A helical minibinder against the alkaline-shock protein of Hydrogenibacillus

How does a stiff bundle of helices recognize a surface built largely from loops? This site on the alkaline-shock protein of Hydrogenibacillus mixes aliphatic and aromatic side chains with charged groups and exposed backbone. A partner must displace water from the nonpolar parts while compensating any polar group it covers.

Target sequence: MDTPDGVIRVAPEAIARLAGYAAGEVYGVVGFAPRGRIKDEVSERLGRRTYRRGIDVSVEDGGLRVTLYLVVRYGTKISEVAMNVQARIRHQLREALWVGEVRVDVFVEGVR

The starting binder, 90 residues long: MPTVEELADRAARLRQRVSVARSEVRAGGSSPELIRELERILRELEELARSIRRAQAAGGPDPANLPVQLLLARALAKVVRQLLARARSR

All structures and binding changes described here are computed predictions, not laboratory measurements.

The binder's first helix runs past target Arg9, Leu97 and Trp98. Its third helix lies against target Val10, Pro12, Val59, Leu64, Trp98 and Val99. Every mutation is in the binder, and each mutant is made from the running best and compared with it.

The first mutant, Leu76→Ala, shortens a third-helix side chain that rests on target Trp98. The result is a large predicted gain, and it becomes the running best. Ala76 still touches the tryptophan, which binder Arg15 now reaches as well. The smaller residue probably leaves the indole ring room to settle between the helices.

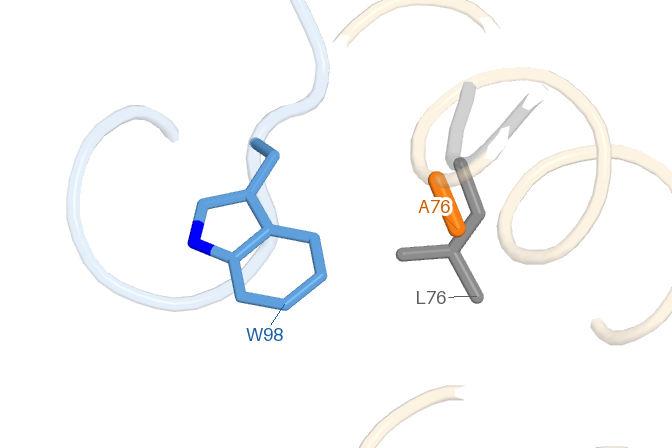
Leu76→Ala beside target Trp98, with the old side chain gray, the new one orange and the target blue. These views use one predicted model apiece and draw its polar contacts as dashes; the discussion ignores those that don't recur across predictions.

Val68→Asp places a carboxylate where valine meets target Pro12 and Val59. The mutant ranks far lower and is set aside. No reliable bound arrangement emerges, plausibly because these nonpolar neighbors cannot repay the cost of stripping water from a charge.

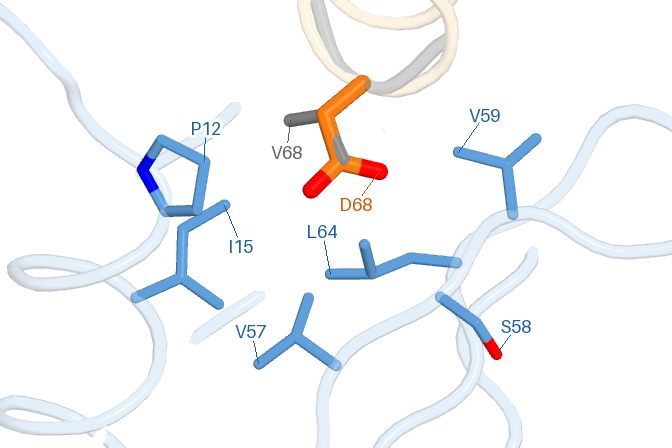
Val68→Asp laid onto the earlier pose, near target Pro12, Ile15, Val59 and Leu64.

Glu5→Asp, Ala11→Val and Ala64→Asn come together. Binder Glu5 grazes target Arg9, binder Ala11 has no lasting contact, and binder Ala64 brushes target Pro12. The combination is predicted to be advantageous, and all three mutations are carried forward. Asp5 forms a salt bridge with target Arg9 and binder Ser19 gains contact with target Trp98, while Val11 and Asn64 engage no more than their predecessors. The salt bridge is a tempting explanation, but this mutant does not isolate it.

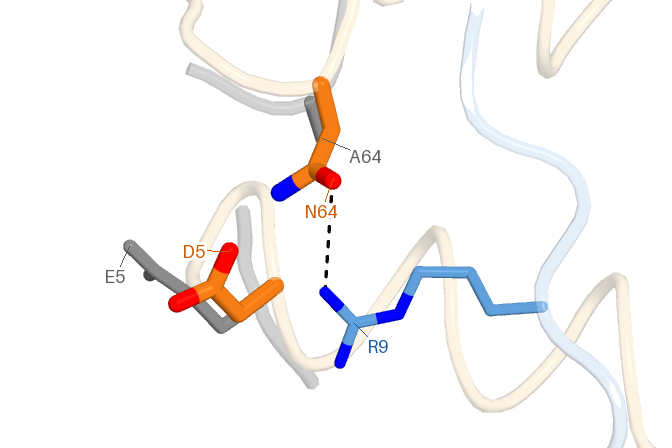
Ala64→Asn and Glu5→Asp, shown with target Arg9.

Asp5→Ala removes the carboxylate that pairs with target Arg9. The change is predicted to be tolerated, ranking about the same, and the running best keeps Asp5. Alanine scarcely reaches the arginine, but binder Asp9 now lies against it. The bridge from position 5 therefore seems dispensable, perhaps because another acid is close at hand.

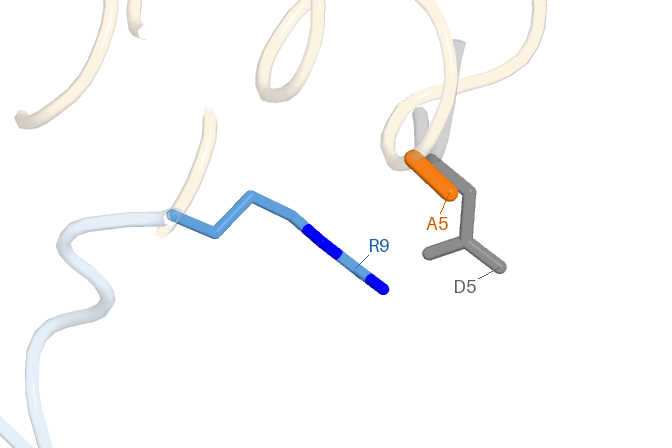
Asp5→Ala next to target Arg9.

Leu71→Arg alters a side chain nestled among target Val59, Gly63, Leu64 and Val99. A large predicted loss follows, so leucine stays. The arginine hydrogen-bonds to the backbone of target Gly62 and still touches Val99, but gives up the rest of the patch. A peripheral hydrogen bond is apparently poor compensation for buried hydrocarbon.

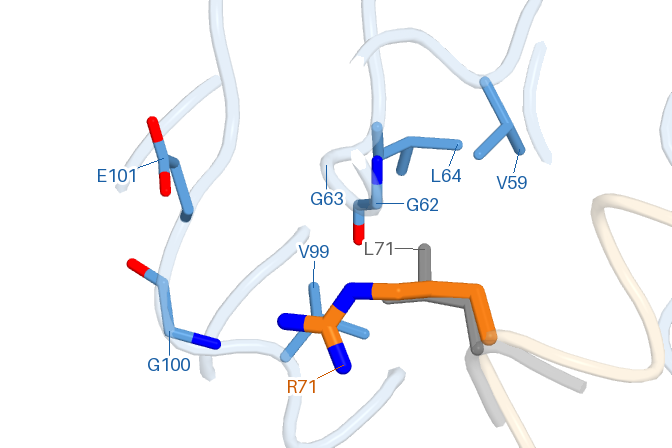
Leu71→Arg among target Val59, Gly62, Gly63, Leu64 and Val99.

The next mutant combines Asp9→Arg, Arg15→Glu and Val18→Ile. Asp9 pairs with target Arg9, and Val18 leans on target Trp98. Arg15 hydrogen-bonds to the backbone of target Ala96 and Leu97 while lying along Leu97 and Trp98. The mutant ranks far worse and is dropped, with no dependable placement on the target. Either charge reversal could be responsible, since one sets arginine against arginine and the other offers an acid to backbone carbonyls. Their effects cannot be separated from each other or from that of the isoleucine.

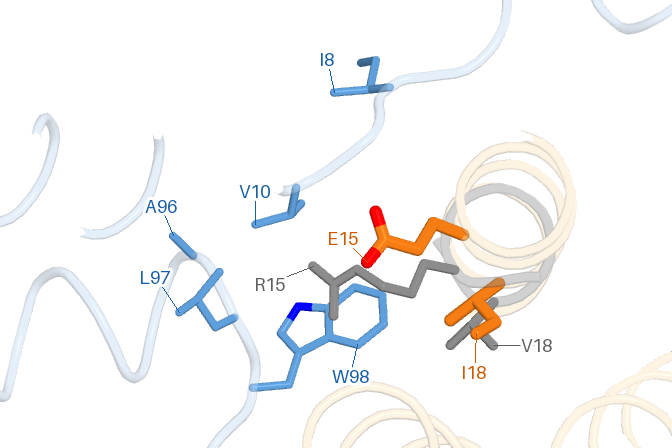
Arg15→Glu and Val18→Ile laid onto the earlier pose, near target Val10, Ala96, Leu97 and Trp98.

Leu72→Asn substitutes an amide for the leucine that contacts target Val10 and Leu97. It is predicted to be severely damaging and is not kept. The binder's position becomes uncertain, which suggests that the interface depends on a nonpolar side chain spanning these two target segments.

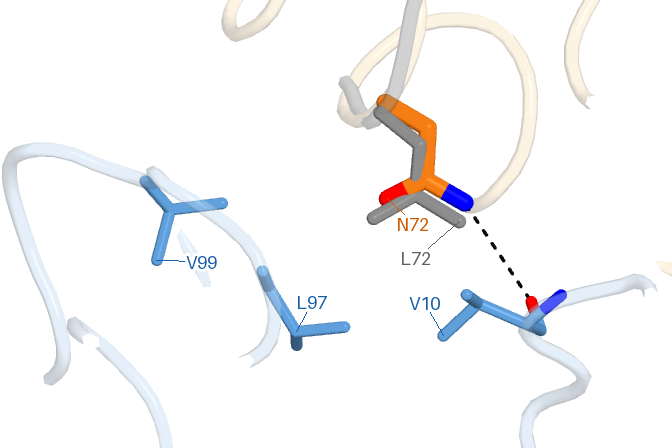
Leu72→Asn with target Val10, Leu97 and Val99.

Pro67→Ala changes a residue near the start of the third helix, against target Val59. This mutant ranks higher and becomes the running best. Alanine preserves the contact, and binder Asn64 gains a hydrogen bond to the backbone of target Val57. Removing proline's constraint may let this end of the helix adjust to the target strand.

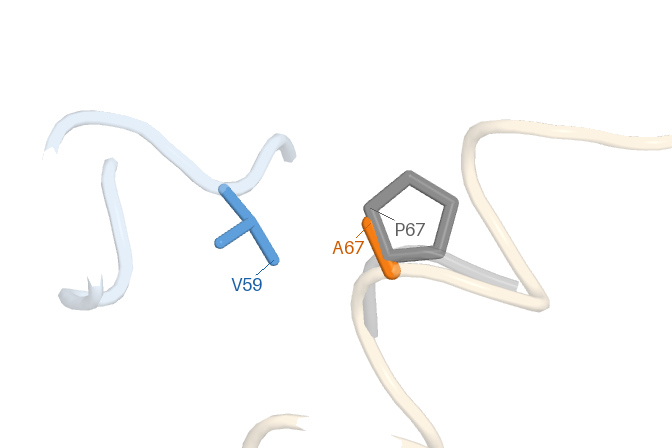
Pro67→Ala against target Val59.

Ala8→Asp adds an acid where a methyl group touches target Arg9. The mutant ranks lower, and Ala8 remains. Asp8 does form a salt bridge with the arginine, but binder Asp5 loses its contact there and binder Arg22 parts from target Trp98. An extra charge beside Asp5 and Asp9 may shift the first helix, costing more than the new pair returns.

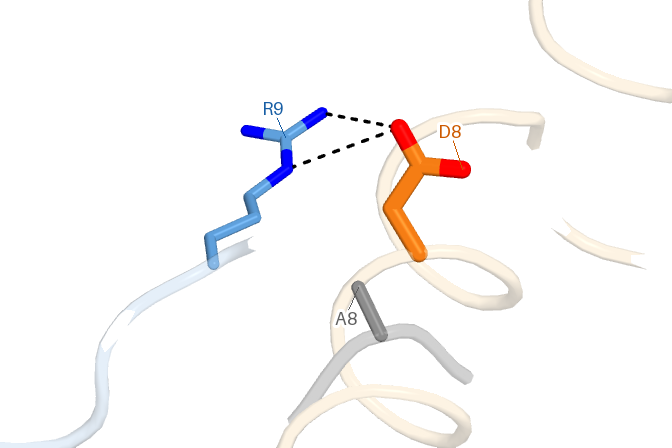
Ala8→Asp beside target Arg9.

Leu71→Phe brings an aromatic ring to the position that contacts target Val59, Gly63, Leu64 and Val99. The outcome is a predicted loss, and the running best stands. The ring keeps those partners except Val59. Elsewhere, binder Arg15 no longer rests on target Leu97, and binder Ala75 leaves target Trp98 and Val99. Phenylalanine costs less than arginine, but its bulk probably props the surfaces apart.

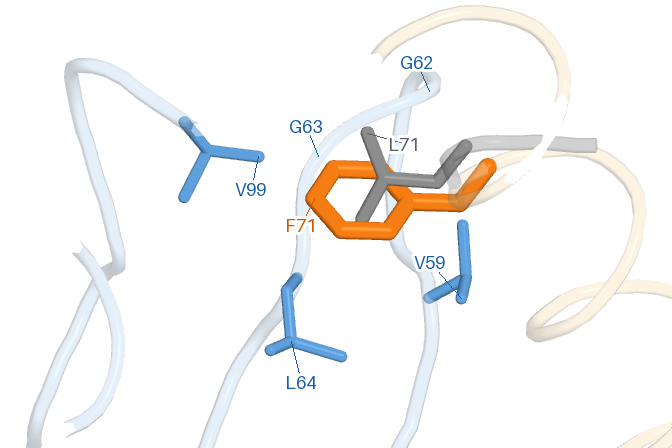
Leu71→Phe among target Val59, Gly63, Leu64 and Val99.

Asp9→Glu, Ala67→Tyr and Ala75→Leu each enlarge a side chain. Asp9 pairs with target Arg9, Ala67 meets target Val59, and Ala75 fits against target Trp98 and Val99. Together they are predicted to be highly damaging, and none is retained. No convincing complex is obtained. Crowding at either alanine site is a reasonable guess, although the longer acid may contribute.

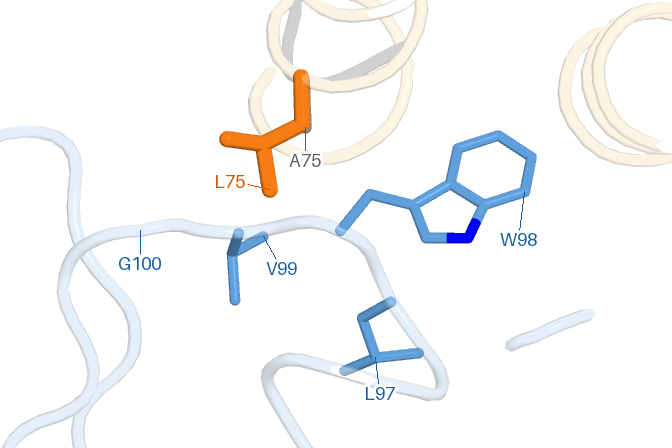
Ala75→Leu laid onto the earlier pose, near target Leu97, Trp98 and Val99.

Asp5→Glu restores the starting residue at a position that now simply rests against target Arg9. The ranking is essentially unchanged, and Asp5 stays. Glutamate only skims the arginine. With alanine also tolerated, position 5 appears to contribute little.

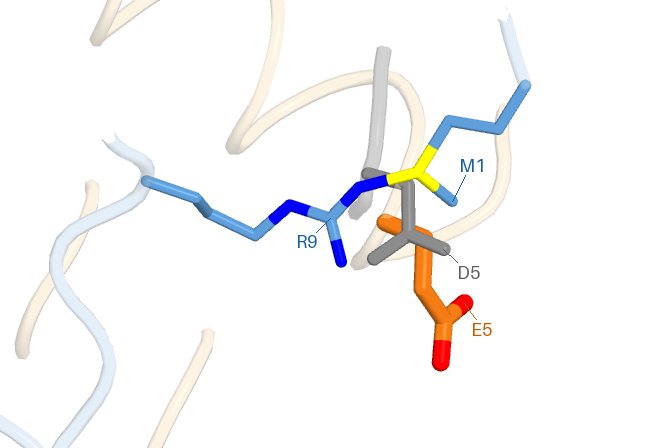
Asp5→Glu with target Met1 and Arg9.

Another mutant carries Asp9→Trp, Ala12→Lys and Asn64→Thr. Asp9 makes its salt bridge to target Arg9, and Ala12 lightly touches target Val7, Ile8 and Arg9. Asn64 hydrogen-bonds to target Tyr51 and the Val57 backbone. The set ranks worse and is discarded. Trp9 lies against target Arg9, Lys12 pairs with target Asp2, and Thr64 touches target Tyr51 while bonding to the Gly47 backbone. These contacts seem worth less than those they replace, though no single mutation can be blamed.

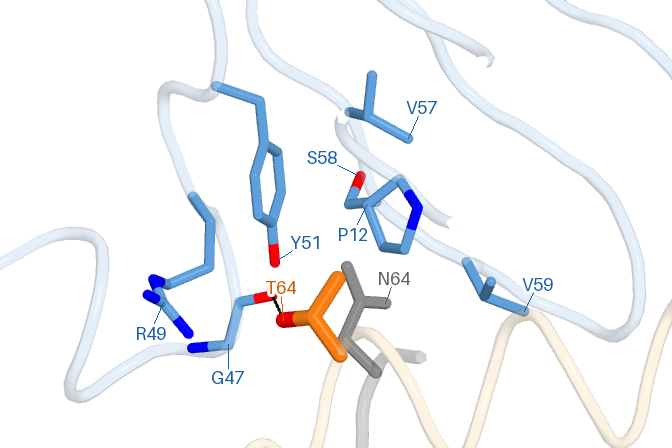
Asn64→Thr near target Gly47, Tyr51 and Val57.

Ala76→Phe puts a ring where alanine meets target Trp98. It is predicted to be damaging, so alanine is kept. Phenylalanine also touches the tryptophan, but binder Ala75 loses that contact, and binder Arg15 loses both its hydrogen bond and its packing with target Leu97. As with leucine here, a larger residue seems to interfere with its neighbors' contacts.

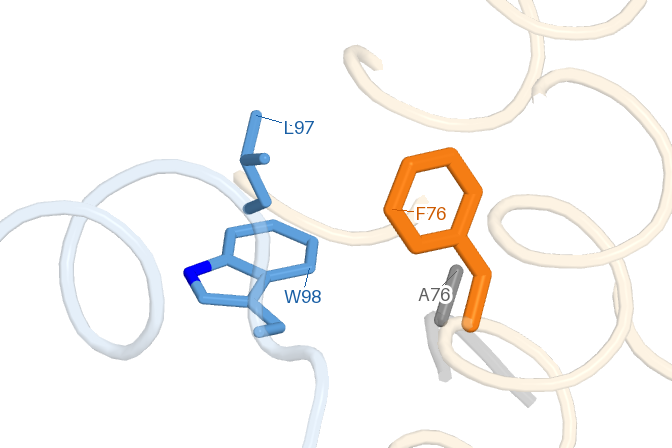
Ala76→Phe beside target Leu97 and Trp98.

Ala67→Asn introduces a polar side chain against target Val59. The mutant ranks about level with the running best, which retains alanine. Asparagine maintains the contact, suggesting that the earlier gain here owes more to removing proline than to alanine itself.

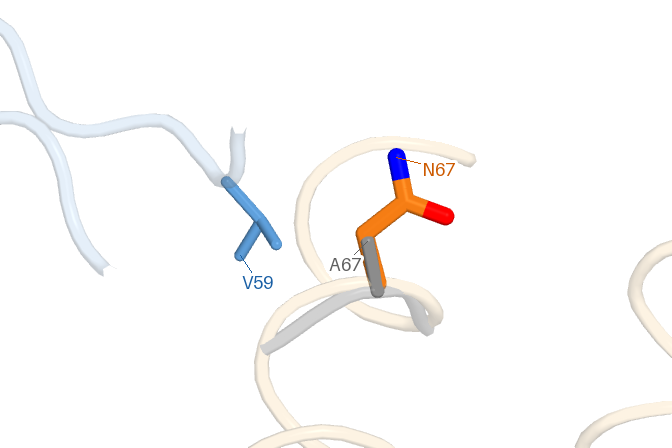
Ala67→Asn against target Val59.

Asp5→Glu, Gln16→Asn and Gln69→Phe are made together. Asp5 touches target Arg9, Gln16 has no persistent partner, and Gln69 hydrogen-bonds to the backbone of target Val10. The mutant ranks lower and is not adopted. Glu5 grazes the arginine, Asn16 stays unengaged, and Phe69 rests on target Ala11, while binder Arg22 loses target Trp98. Because Asp5→Glu alone is tolerated, the missing Gln69 hydrogen bond is the likeliest cause, though it is not isolated.

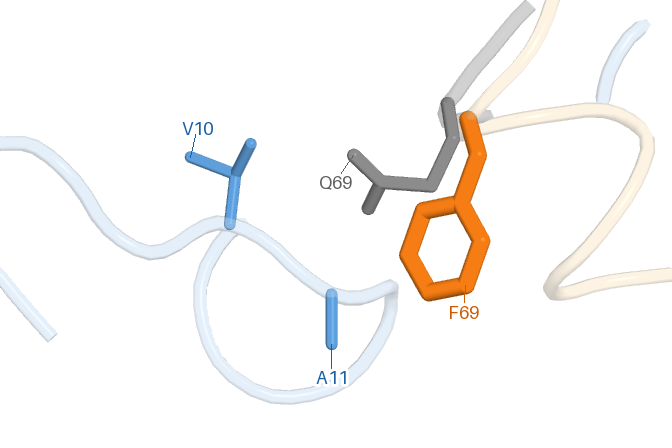
Gln69→Phe with target Val10 and Ala11.

Ala12→Tyr, Asn64→Ile and Ala75→Ile span both contact helices. Ala12 skirts target Val7, Ile8 and Arg9, Asn64 bonds to target Tyr51 and Val57, and Ala75 adjoins target Trp98 and Val99. The predicted loss is large, and the mutant is rejected. Without a trustworthy bound structure the cause stays open. Isoleucine cannot make the side-chain hydrogen bonds of Asn64, and the added bulk at position 12 or 75 may not fit.

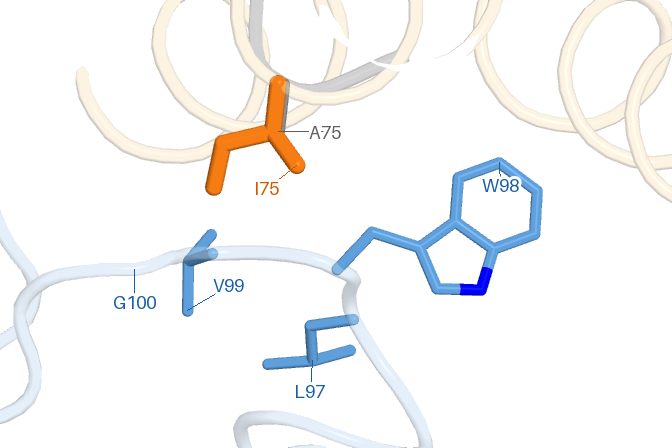
Ala75→Ile laid onto the earlier pose, near target Leu97, Trp98 and Val99.

The best design of the series carries Glu5→Asp, Ala11→Val, Ala64→Asn, Pro67→Ala and Leu76→Ala. It ranks far higher than the start, and its interface is predicted with confidence.

Its sequence: MPTVDELADRVARLRQRVSVARSEVRAGGSSPELIRELERILRELEELARSIRRAQAAGGPDPNNLAVQLLLARAAAKVVRQLLARARSR

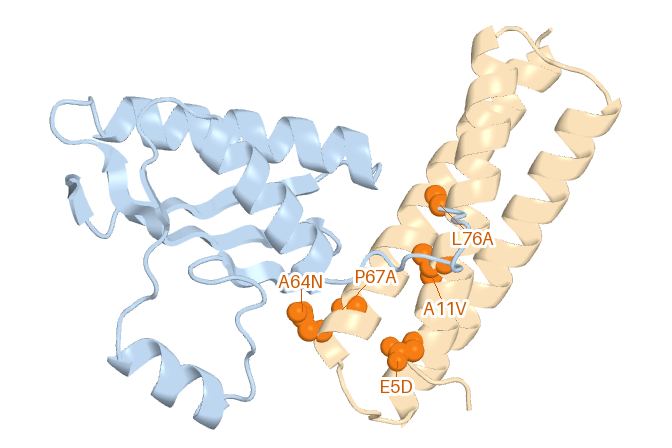
The whole final complex, with the target pale blue, the binder pale orange and side chains that differ from the start as orange spheres.

The predictions favor an aliphatic core on the binder's third helix: Val68 against target Pro12 and Val59, Leu71 among target Val59, Leu64 and Val99, and Leu72 across target Val10 and Leu97. The polar or charged replacements tried there are heavily penalized, and even phenylalanine fits position 71 less well. Beside target Trp98 they favor alanine at position 76, and probably at 75, which is enlarged only in combined mutants. Position 67 does better with alanine than with proline and also accepts asparagine.

Around this core, the favored design uses Arg15, Asn64 and Gln69 to hydrogen-bond to the target backbone and Asp9 to pair with target Arg9, although the evidence for each comes from combined mutations. Position 5 is permissive, whereas a further acid at position 8 is best avoided. Above all, the predictions disfavor bulk or charge that makes a new contact at the expense of the neighboring fit.